# Recognition of a TfoX/Sxy family protein by an antibody Fv

The target was a TfoX/Sxy family protein from Gammaproteobacteria: MKLRDMKGLGPKTEQQLMAIGIQSPEDLKRIGAVPVFLQLQRTRGTAVSLNFLYALVGAIENKSWQEIAKTEKSRLIQELEGYKEFANHNQDGDSHFTW

The starting Fv, with heavy (HC) and light (LC) chains each numbered sequentially, was: VH: QVQLQQSGADLVRPGASVKLSCTASGFTSTKSTRHWVKQRPEQGLEWIGRIDPEKGTAKYAPKFQDKATLTADTSSNTAYLQLSSLTSEDTAVYYCGRLSRRDSWGQGTTLTVSS VL: DIVMTQSQKLMSTSVGDRVSITCKASQIILIFIAWYQQKPGQSPKPLIYLASTRYTGVPDRFTGSGSGTDFTLTINNVQSDDLADYFCLQYVQMVYTFGAGTKLELK

Co-folded model of the target and the binder:
Amino acid sequence: MKLRDMKGLGPKTEQQLMAIGIQSPEDLKRIGAVPVFLQLQRTRGTAVSLNFLYALVGAIENKSWQEIAKTEKSRLIQELEGYKEFANHNQDGDSHFTW
Amino acid sequence: QVQLQQSGADLVRPGASVKLSCTASGFTSTKSTRHWVKQRPEQGLEWIGRIDPEKGTAKYAPKFQDKATLTADTSSNTAYLQLSSLTSEDTAVYYCGRLSRRDSWGQGTTLTVSS
Amino acid sequence: DIVMTQSQKLMSTSVGDRVSITCKASQIILIFIAWYQQKPGQSPKPLIYLASTRYTGVPDRFTGSGSGTDFTLTINNVQSDDLADYFCLQYVQMVYTFGAGTKLELK
């Protein structure tokens, strides 16, 4: 089973995941959606929608991103804040690792 | 700048409990997550856990889930590490810190567990 | 648990050299690694986060590199003040682990 075959993912997302070292659905599930989203956001150099995070979670849980946004948003925001102290604090100049 | 002041050295007996403190001072908010790290003599650093002082929620390394309890008192800007059922393996220096760009680490508290 | 392995426990160097300290994760951690310096009798001092971003005030002779599982802290033009223990830290999934450390000493 390929990354692009997971619910809500396609060939472009698969390419982005592989570029940062995520080679399989098992890799994505082991690492979790939040760290993957944060590195993809940093790699793009621009803000990436929370809808993309919800899509990654949905791929792991086999649910639509809309369902994830409705039921899991608060938990995901709390996980994102846990990384913020390393990533968003104290970067001088322009930072693409903010939300 | 935020400065982290830890409680003084402590000598305790096996089987007891101890509560170590870490008080923040300075002009910046003291609501950032506090981390606790253990270092035994001539050994590396071990992450114990972290506490979100505003929410009061903590996360622990699996090794410390039954040993450590993290709490915080935002009115005094103080985080606490309680260690229970002390053994000689708990003899170490304990640091508190912020793991951010402007990292601040306390001076460390030496805990000695001896009969 | 994610194990961070620093295979070099002790490295000997000379002032002016380039030194590379390695850290390997037991699973993919992407770029969620930090590096710390600790001198005897002192608290740890942060050097690098997000694999390659220096903390403010860290000299540019300290560089971090790597992604995935294999990471390197490189010290260019080693100074006597750089003689210390160096630790990597992974912080993926918000359960953190340190490597065992690498001591850098003069030949």
């Amino acid at each position: 089973m390929k990354l692009r075959d997971m619910k809500g993912l396609g060939p472009k997302t698969e390419q982005q995941l592989m570029a940062i070292g995520i080679q399989s659905p098992e890799d994505l599930k082991r690492i979790g959606a939040v760290p993957v989203f944060l590195q993809l956001q940093r790699t793009r150099g621009t803000a990436v929608s929370l809808n993309f995070l919800y899509a990654l979670v949905g791929a792991i849980e086999n649910k639509s991103w809309q369902e994830i946004a409705k039921t899991e948003k608060s938990r995901l925001i709390q996980e994102l804040e846990g990384y913020k102290e390393f990533a968003n604090h104290n970067q001088d100049g322009d930072s693409h690792f903010t939300w | 700048q935020v400065q982290l002041q830890q409680s003084g050295a402590d000598l305790v007996r096996p089987g007891a409990s101890v509560k170590l403190s870490c008080t923040a001072s300075g002009f910046t908010s003291t609501k950032s997550t506090r981390h606790w790290v253990k270092q035994r003599p001539e050994q590396g650093l071990e992450w114990i856990g972290r506490i979100d002082p505003e929410k009061g929620t903590a996360k622990y390394a699996p090794k410390f889930q039954d040993k450590a309890t993290l709490t915080a008192d935002t009115s005094s800007n103080t985080a606490y590490l309680q260690l229970s059922s002390l053994t000689s393996e708990d003899t170490a220096v304990y640091y508190c810190g912020r793991l951010s760009r402007r990292d601040s680490w306390g001076q460390g508290t030496t805990l000695t567990v001896s009969s | 648990d994610i194990v961070m392995t620093q295979s070099q426990k002790l490295m000997s160097t000379s002032v002016g050299d380039r030194v590379s300290i390695t850290c390997k994760a037991s699973q993919i951690i992407l770029i969620f690694i930090a590096w710390y310096q600790q001198k005897p009798g002192q608290s740890p001092k942060p050097l690098i986060y997000l694999a390659s971003t220096r903390y403010t005030g860290v000299p540019d002779r300290f560089t971090g590199s790597g992604s995935g599982t294999d990471f390197t802290l490189t010290i260019n033009n080693v100074q006597s003040d750089d003689l210390a223990d160096y630790f990597c830290l992974q912080y993926v999934q918000m359960v953190y682990t340190f490597g065992a450390g690498t001591k850098l000493e003069l030949k």

All structures and effects on binding were computed predictions, and none was measured.

## The CDR3 loops and target E85 and F86

In round 1, HC S100Y + LC Y91D severely compromised predicted affinity. HC S100 in CDR-H3 had grazed target E85, and LC Y91 in CDR-L3 had rested against target F86. The variant could not be placed reliably on the target. A carboxylate beside a phenyl ring may have been costly, or the new tyrosine too bulky, but the two effects were not separated. The starting sequence remained the working design.

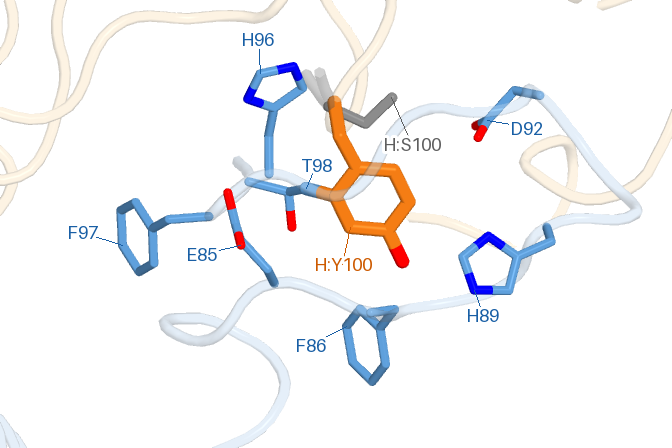
HC S100Y near target E85, F86 and H89, with the old side chain gray, the new one orange and target residues blue. Here and below, any dashes link polar atoms that lie close in one sampled model; the discussion ignores those that don't recur across predictions.

Round 2 tested HC S32T + LC Y96R, with no appreciable consequence for modelled complex formation. Position 32 in CDR-H1 lost a marginal contact with target E85. In CDR-L3, the arginine gave up the tyrosine's packing against target F86 and only brushed target G82. HC R101 moved from target H89 to F86, perhaps compensating. Neither substitution was kept.

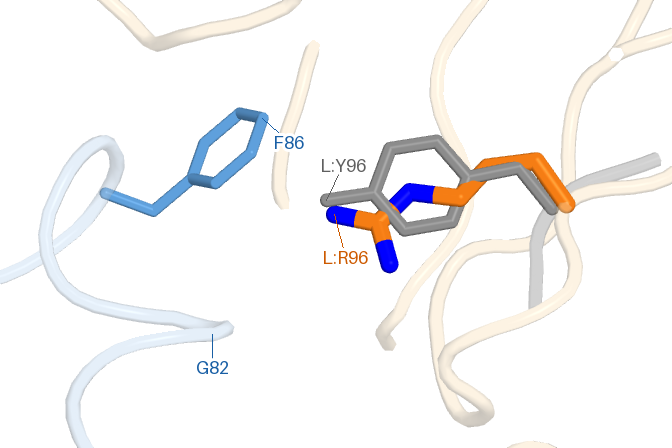
LC Y96R beside target G82 and F86.

In round 3's HC S100G + LC V92N variant, the predicted hold on the target was weaker. The glycine skimmed target E85 and F86. The asparagine retained valine's contact with target P35 and took over a backbone hydrogen bond to target Y83 from LC Q93, while LC M94 withdrew from target G82 and Y83. A polar amide may suit the proline surface less well than valine, although it was not tested alone. The pair was dropped.

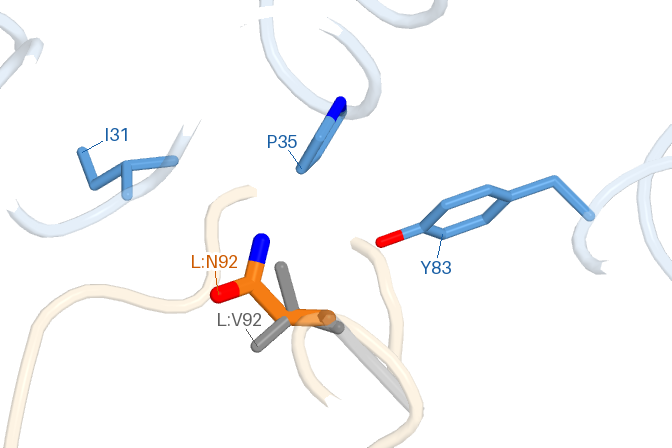
LC V92N among target I31, P35 and Y83.

For HC T33Y + HC R102P in round 4, the call was better predicted binding. The CDR-H1 tyrosine surrendered threonine's hydrogen bonds to target E85, and position 102 in CDR-H3 had no lasting target contact before or after. Elsewhere, HC S100 and LC L89 closed against target F86. The benefit may therefore have been indirect, for instance through proline restricting the loop's shape. Both substitutions entered the working design.

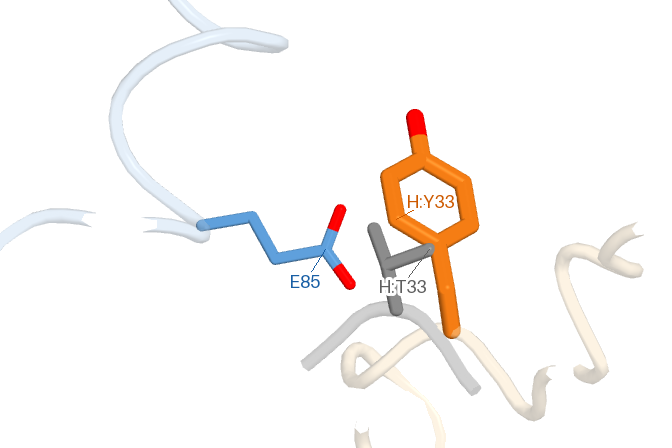
HC T33Y next to target E85.

Round 5's HC K55Y + HC S100G boosted predicted affinity, and both were carried forward. Position 55 in CDR-H2 lost a faint contact with target Q78. HC S100 had packed against target E85 and F86 and bonded to the E85 backbone, whereas glycine only skirted them. The gains lay in the light chain, where LC Y49 and LC R54 hydrogen-bonded to target N88 and LC L50 met target W99. Since the same glycine had accompanied a loss in round 3, it could not be called favorable in itself.

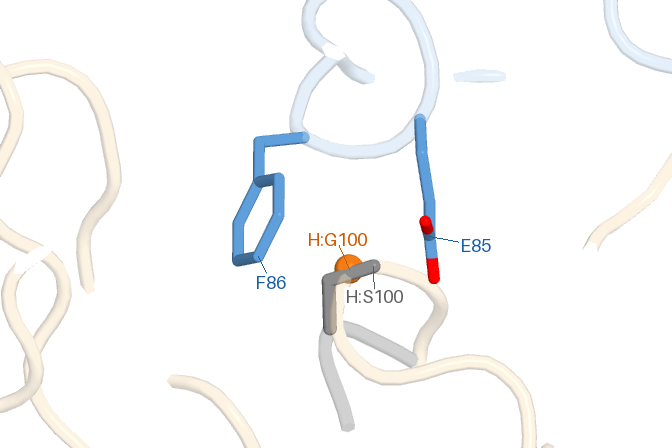
HC S100G beside target E85 and F86.

## The flanks at target I31 and N88

Round 6 combined HC T28P + HC S29T + HC L99N + LC I28L, and the consequence for modelled complex formation was a loss. The CDR-H1 positions stayed clear of the target, and LC L28 lay against target I31 as isoleucine had. In CDR-H3, asparagine exchanged leucine's packing with target F86 for hydrogen bonds to target G82 and E85, while LC Y49 lost its bonds to target N88. The new polar contacts may not have repaid the cost of shedding water. The set was discarded.

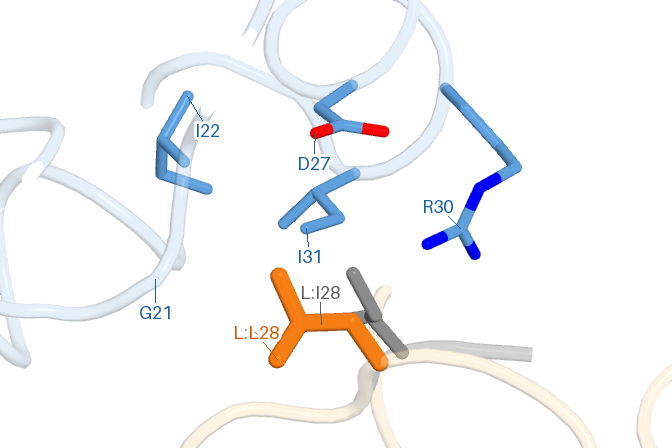
LC I28L near target I22, R30 and I31.

With LC L30P + LC Y49A + LC T56I + LC Y91F in round 7, the predicted hold was far weaker, and none was kept. In CDR-L1, leucine had spanned target I22, I31 and V36, but proline reached only I31. The framework alanine still met target F86 but lost tyrosine's contacts with A87 and N88. LC I56 also released target N88, bonding through its backbone to N90, while LC F91 preserved the packing with target Y83 and F86. Loosening both flanks at once plausibly explained the decline.

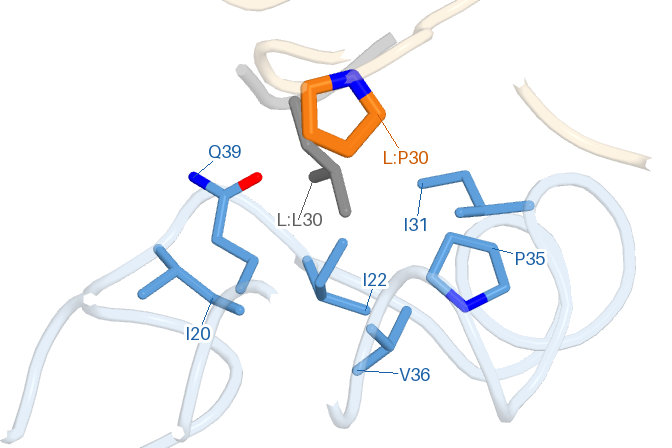
LC L30P facing target I22, I31 and V36.

HC R101H + LC Q93F, in round 8, drew a call of worse predicted binding and was set aside. Histidine lay against target H89 as arginine had. Phenylalanine, unable to repeat glutamine's hydrogen bond to the target R30 backbone, leaned on target I31. Bonds from LC Y49 and LC R54 to target N88 also disappeared, but the contacts did not single out a cause.

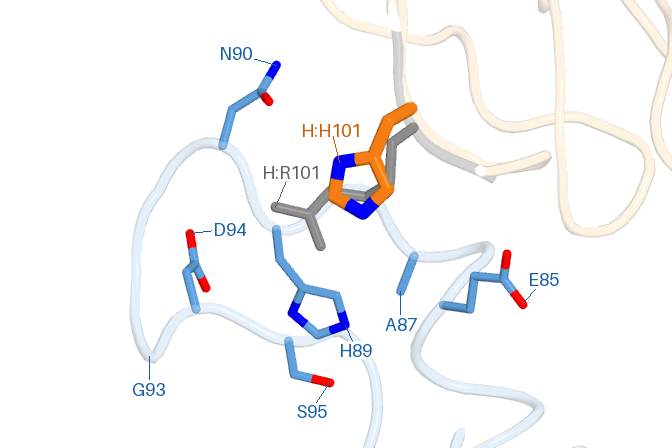
HC R101H near target E85, A87 and H89.

## The surface around target P35 and Y83

In round 9, LC F32L + LC Y91Q + LC V92P + LC Y96H sharply reduced predicted affinity and was rejected. The original residues, from CDR-L1 and CDR-L3, had together covered target P35, L38, Y83 and F86. No dependable binding orientation emerged for the variant. Stripping several large aromatic side chains while constraining the backbone with proline probably dismantled this nonpolar core.

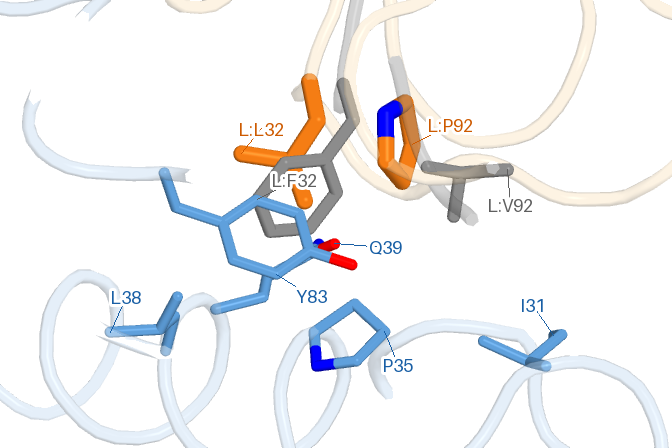
LC F32L and LC V92P, overlaid on the earlier design's pose, with target P35, L38 and Y83.

Round 10 paired HC D52R + LC F32Y, which made essentially no difference to modelled complex formation. The CDR-H2 arginine formed a salt bridge with target E81, where aspartate had lacked a partner. The tyrosine still packed against target P35 and Y83, left L38, and hydrogen-bonded to the P35 and Q39 backbone. These gains may have been offset as HC L99 left target F86 and LC Y49 lost its bonds to target N88. The working design stood.

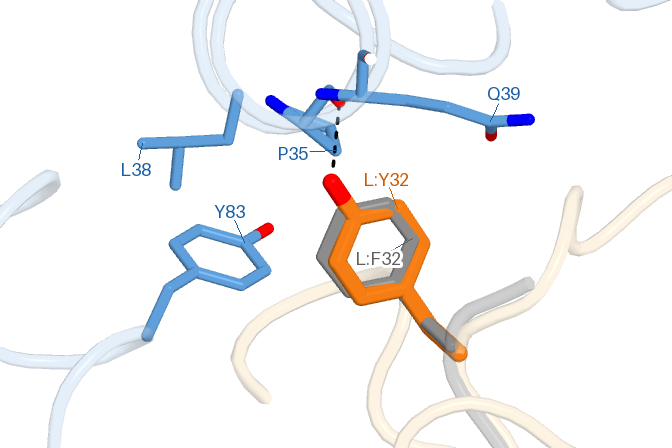
LC F32Y among target P35, L38, Q39 and Y83.

In the LC L30I + LC I31V variant of round 11, the predicted hold was about the same. LC I30 covered leucine's patch of target I22, I31 and V36 and also reached Q39. LC V31 stayed against target Q39, though without the earlier backbone hydrogen bond. CDR-L1 apparently accepted one branched aliphatic side chain for another, but neither was adopted.

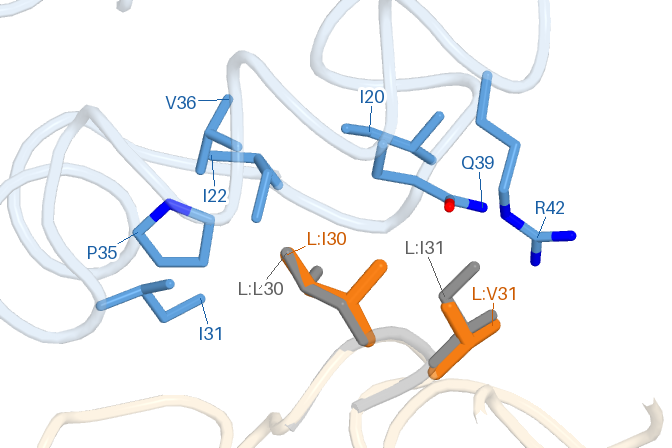
LC L30I and LC I31V near target I22, I31, V36 and Q39.

## The target R30 backbone and the rim of F86

For round 12's LC Y55H + LC Q93R, the call was no real difference in predicted binding. Histidine in CDR-L2, like tyrosine, only glanced off target F86 and N88. Arginine reproduced glutamine's hydrogen bond to the target R30 backbone, consistent with both side chains being donors. The pair was not retained.

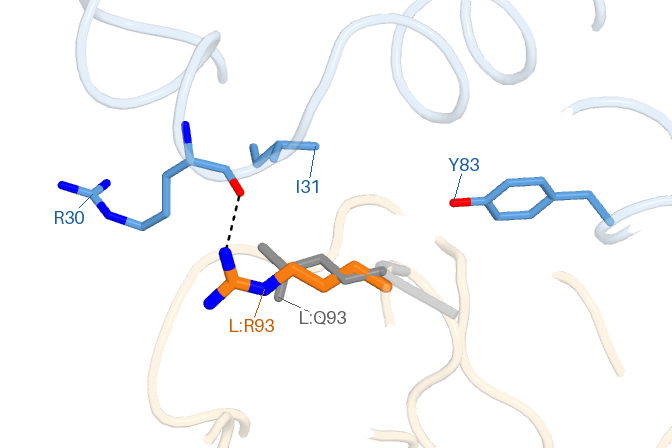
LC Q93R beside target R30, I31 and Y83.

HC L99F + LC Q93R spared predicted affinity in round 13 and left the working design as it was. Phenylalanine kept leucine's packing with target F86 but not its backbone bond to target E85, and arginine again bonded to target R30. Set beside the asparagine of round 6, this suggested that nonpolar character mattered more than exact shape at HC 99.

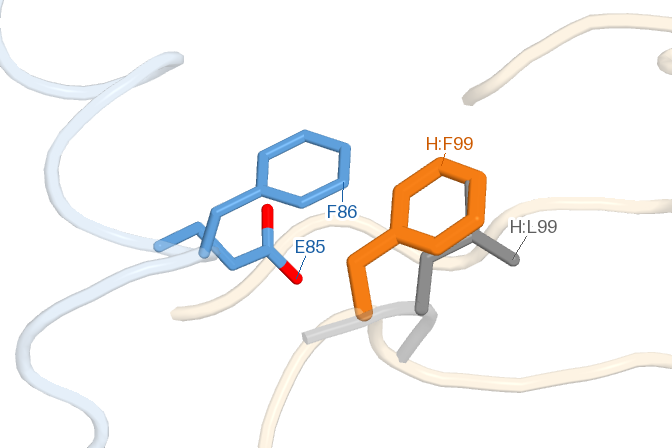
HC L99F next to target E85 and F86.

Round 14 introduced LC Y49N + LC Q93I, with little consequence for modelled complex formation. Asparagine replaced tyrosine's broad contact across target F86, A87 and N88 with a hydrogen bond to the F86 backbone, and LC T56 also let go of N88. Isoleucine traded the bond to target R30 for packing against target I31. Neither the N88 nor the R30 bonds therefore seemed indispensable. The substitutions were not carried forward.

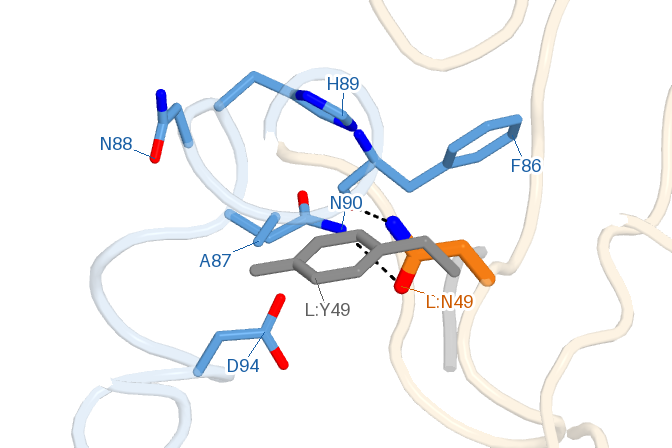
LC Y49N along target F86, A87 and N88.

## The polar edges at target Q39, R42 and E81

In round 15's HC R34M + HC D52R + LC I31T + LC V95P variant, the predicted hold was stronger, and all four joined the working design. LC T31 preserved isoleucine's contacts with target Q39, and its hydroxyl added hydrogen bonds to Q39 and R42. HC R52 again paired with target E81. The Fv shifted, bringing HC Y33 against target Q78, E81 and E85 and costing LC Y49 its bonds to target N88. HC 34 and LC 95 made no persistent target contact before or after, but may have shaped their loops, so no single substitution could be credited.

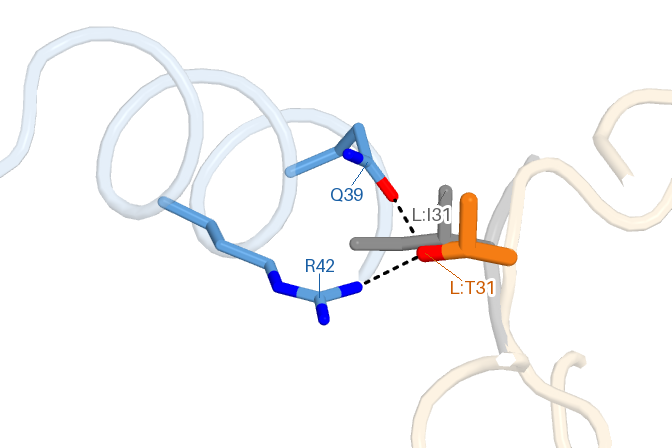
LC I31T beside target Q39 and R42.

The call on HC R52K + HC P53L in round 16 was comparable predicted binding, and neither was kept. Lysine did not maintain the salt bridge to target E81, position 53 remained out of contact, and HC Y55 parted from target Q78 and E81. The lack of a clear penalty implied that this CDR-H2 edge contributed little.

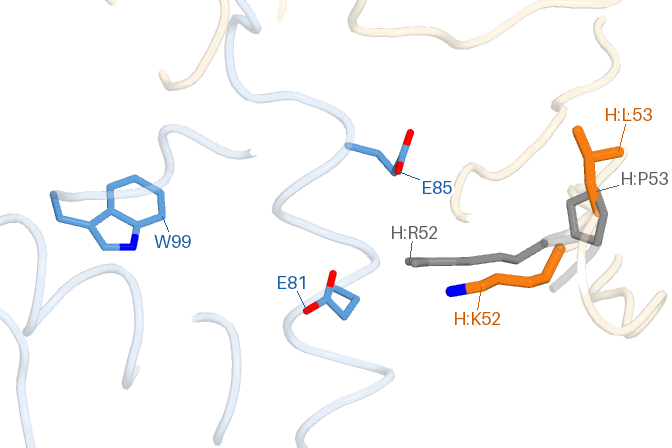
HC R52K and HC P53L with target E81, E85 and W99.

In round 17, HC T28H + HC R50N + LC T31D + LC Y55F left predicted affinity about level. The heavy-chain positions lost only fleeting contacts with target D92 and G82. LC D31 held target Q39 but, despite its charge, did not bond to target R42, and CDR-L2 lost its R42 bonds too. LC F55 lacked tyrosine's hydrogen bond and close packing at target F86. New bonds from CDR-H3 to the target E85 and A87 backbone may have compensated. The set was not adopted.

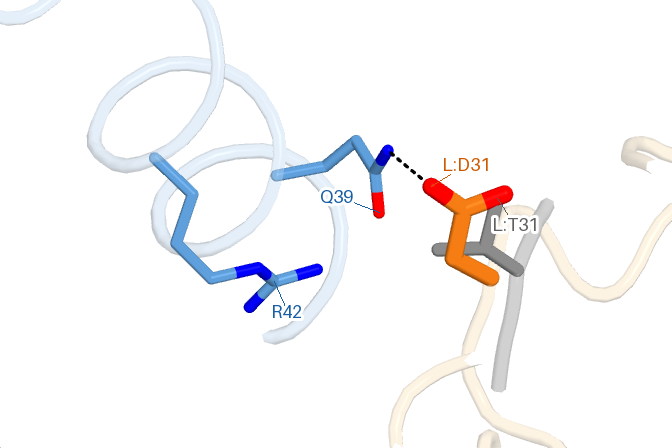
LC T31D near target Q39 and R42.

Round 18 tested HC S32Y + LC F32Y + LC Q93N + LC Y96W, and modelled complex formation was much the same. HC Y32 packed against target E85, which serine had only grazed, and bonded to the target D92 backbone. LC Y32 left target L38 but bonded to P35 and R42, LC N93 switched its bond from target R30 to I31, and LC W96 stayed on target F86. As the Fv shifted, HC L99 left target F86 and LC T31 lost bonds to target Q39 and R42, possibly cancelling the gains. None was retained.

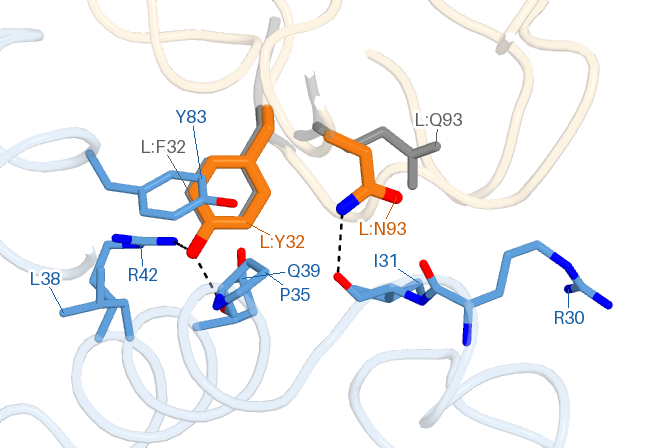
LC F32Y and LC Q93N among target R30, I31, P35, R42 and Y83.

## The interface as a whole

The best design was that of round 15, which was predicted to bind far better than the start. It carried HC T33Y + R34M + D52R + K55Y + S100G + R102P and LC I31T + V95P: VH: QVQLQQSGADLVRPGASVKLSCTASGFTSTKSYMHWVKQRPEQGLEWIGRIRPEYGTAKYAPKFQDKATLTADTSSNTAYLQLSSLTSEDTAVYYCGRLGRPDSWGQGTTLTVSS VL: DIVMTQSQKLMSTSVGDRVSITCKASQIILTFIAWYQQKPGQSPKPLIYLASTRYTGVPDRFTGSGSGTDFTLTINNVQSDDLADYFCLQYVQMPYTFGAGTKLELK

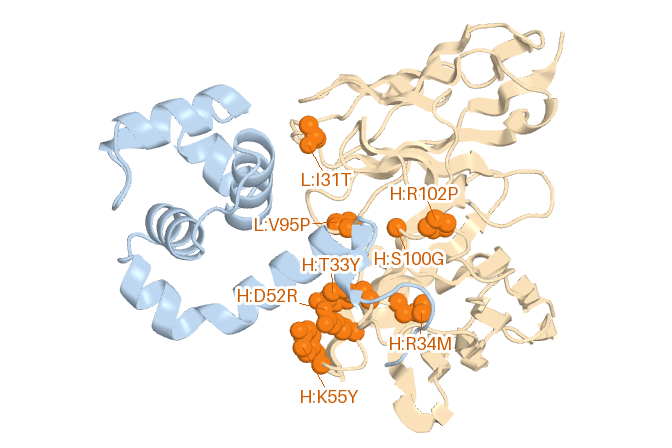
The final complex, with the target pale blue, the Fv pale orange and side chains that differ from the start as orange spheres.

The predictions favored a nonpolar core over target P35, L38, Y83 and F86, with aromatic rings at LC 32 and LC 91, valine at LC 92, and leucine or phenylalanine at HC 99. Beside it, they favored a branched aliphatic residue at LC 30 against target I31 and V36. Improvements came in groups that included threonine at LC 31, facing target Q39 and R42, tyrosine at HC 33, along target Q78 to E85, and glycine and proline at HC 100 and HC 102.

The periphery was more permissive. LC 55, LC 93, LC 96 and HC 52 each accepted several side chains, and an extra hydrogen bond or salt bridge did not reliably improve predicted binding. Although no substitution was tested alone, the predictions argued against sets that put polar residues at LC 91, LC 92 or HC 99, tyrosine at HC 100, or proline at LC 30 or LC 92.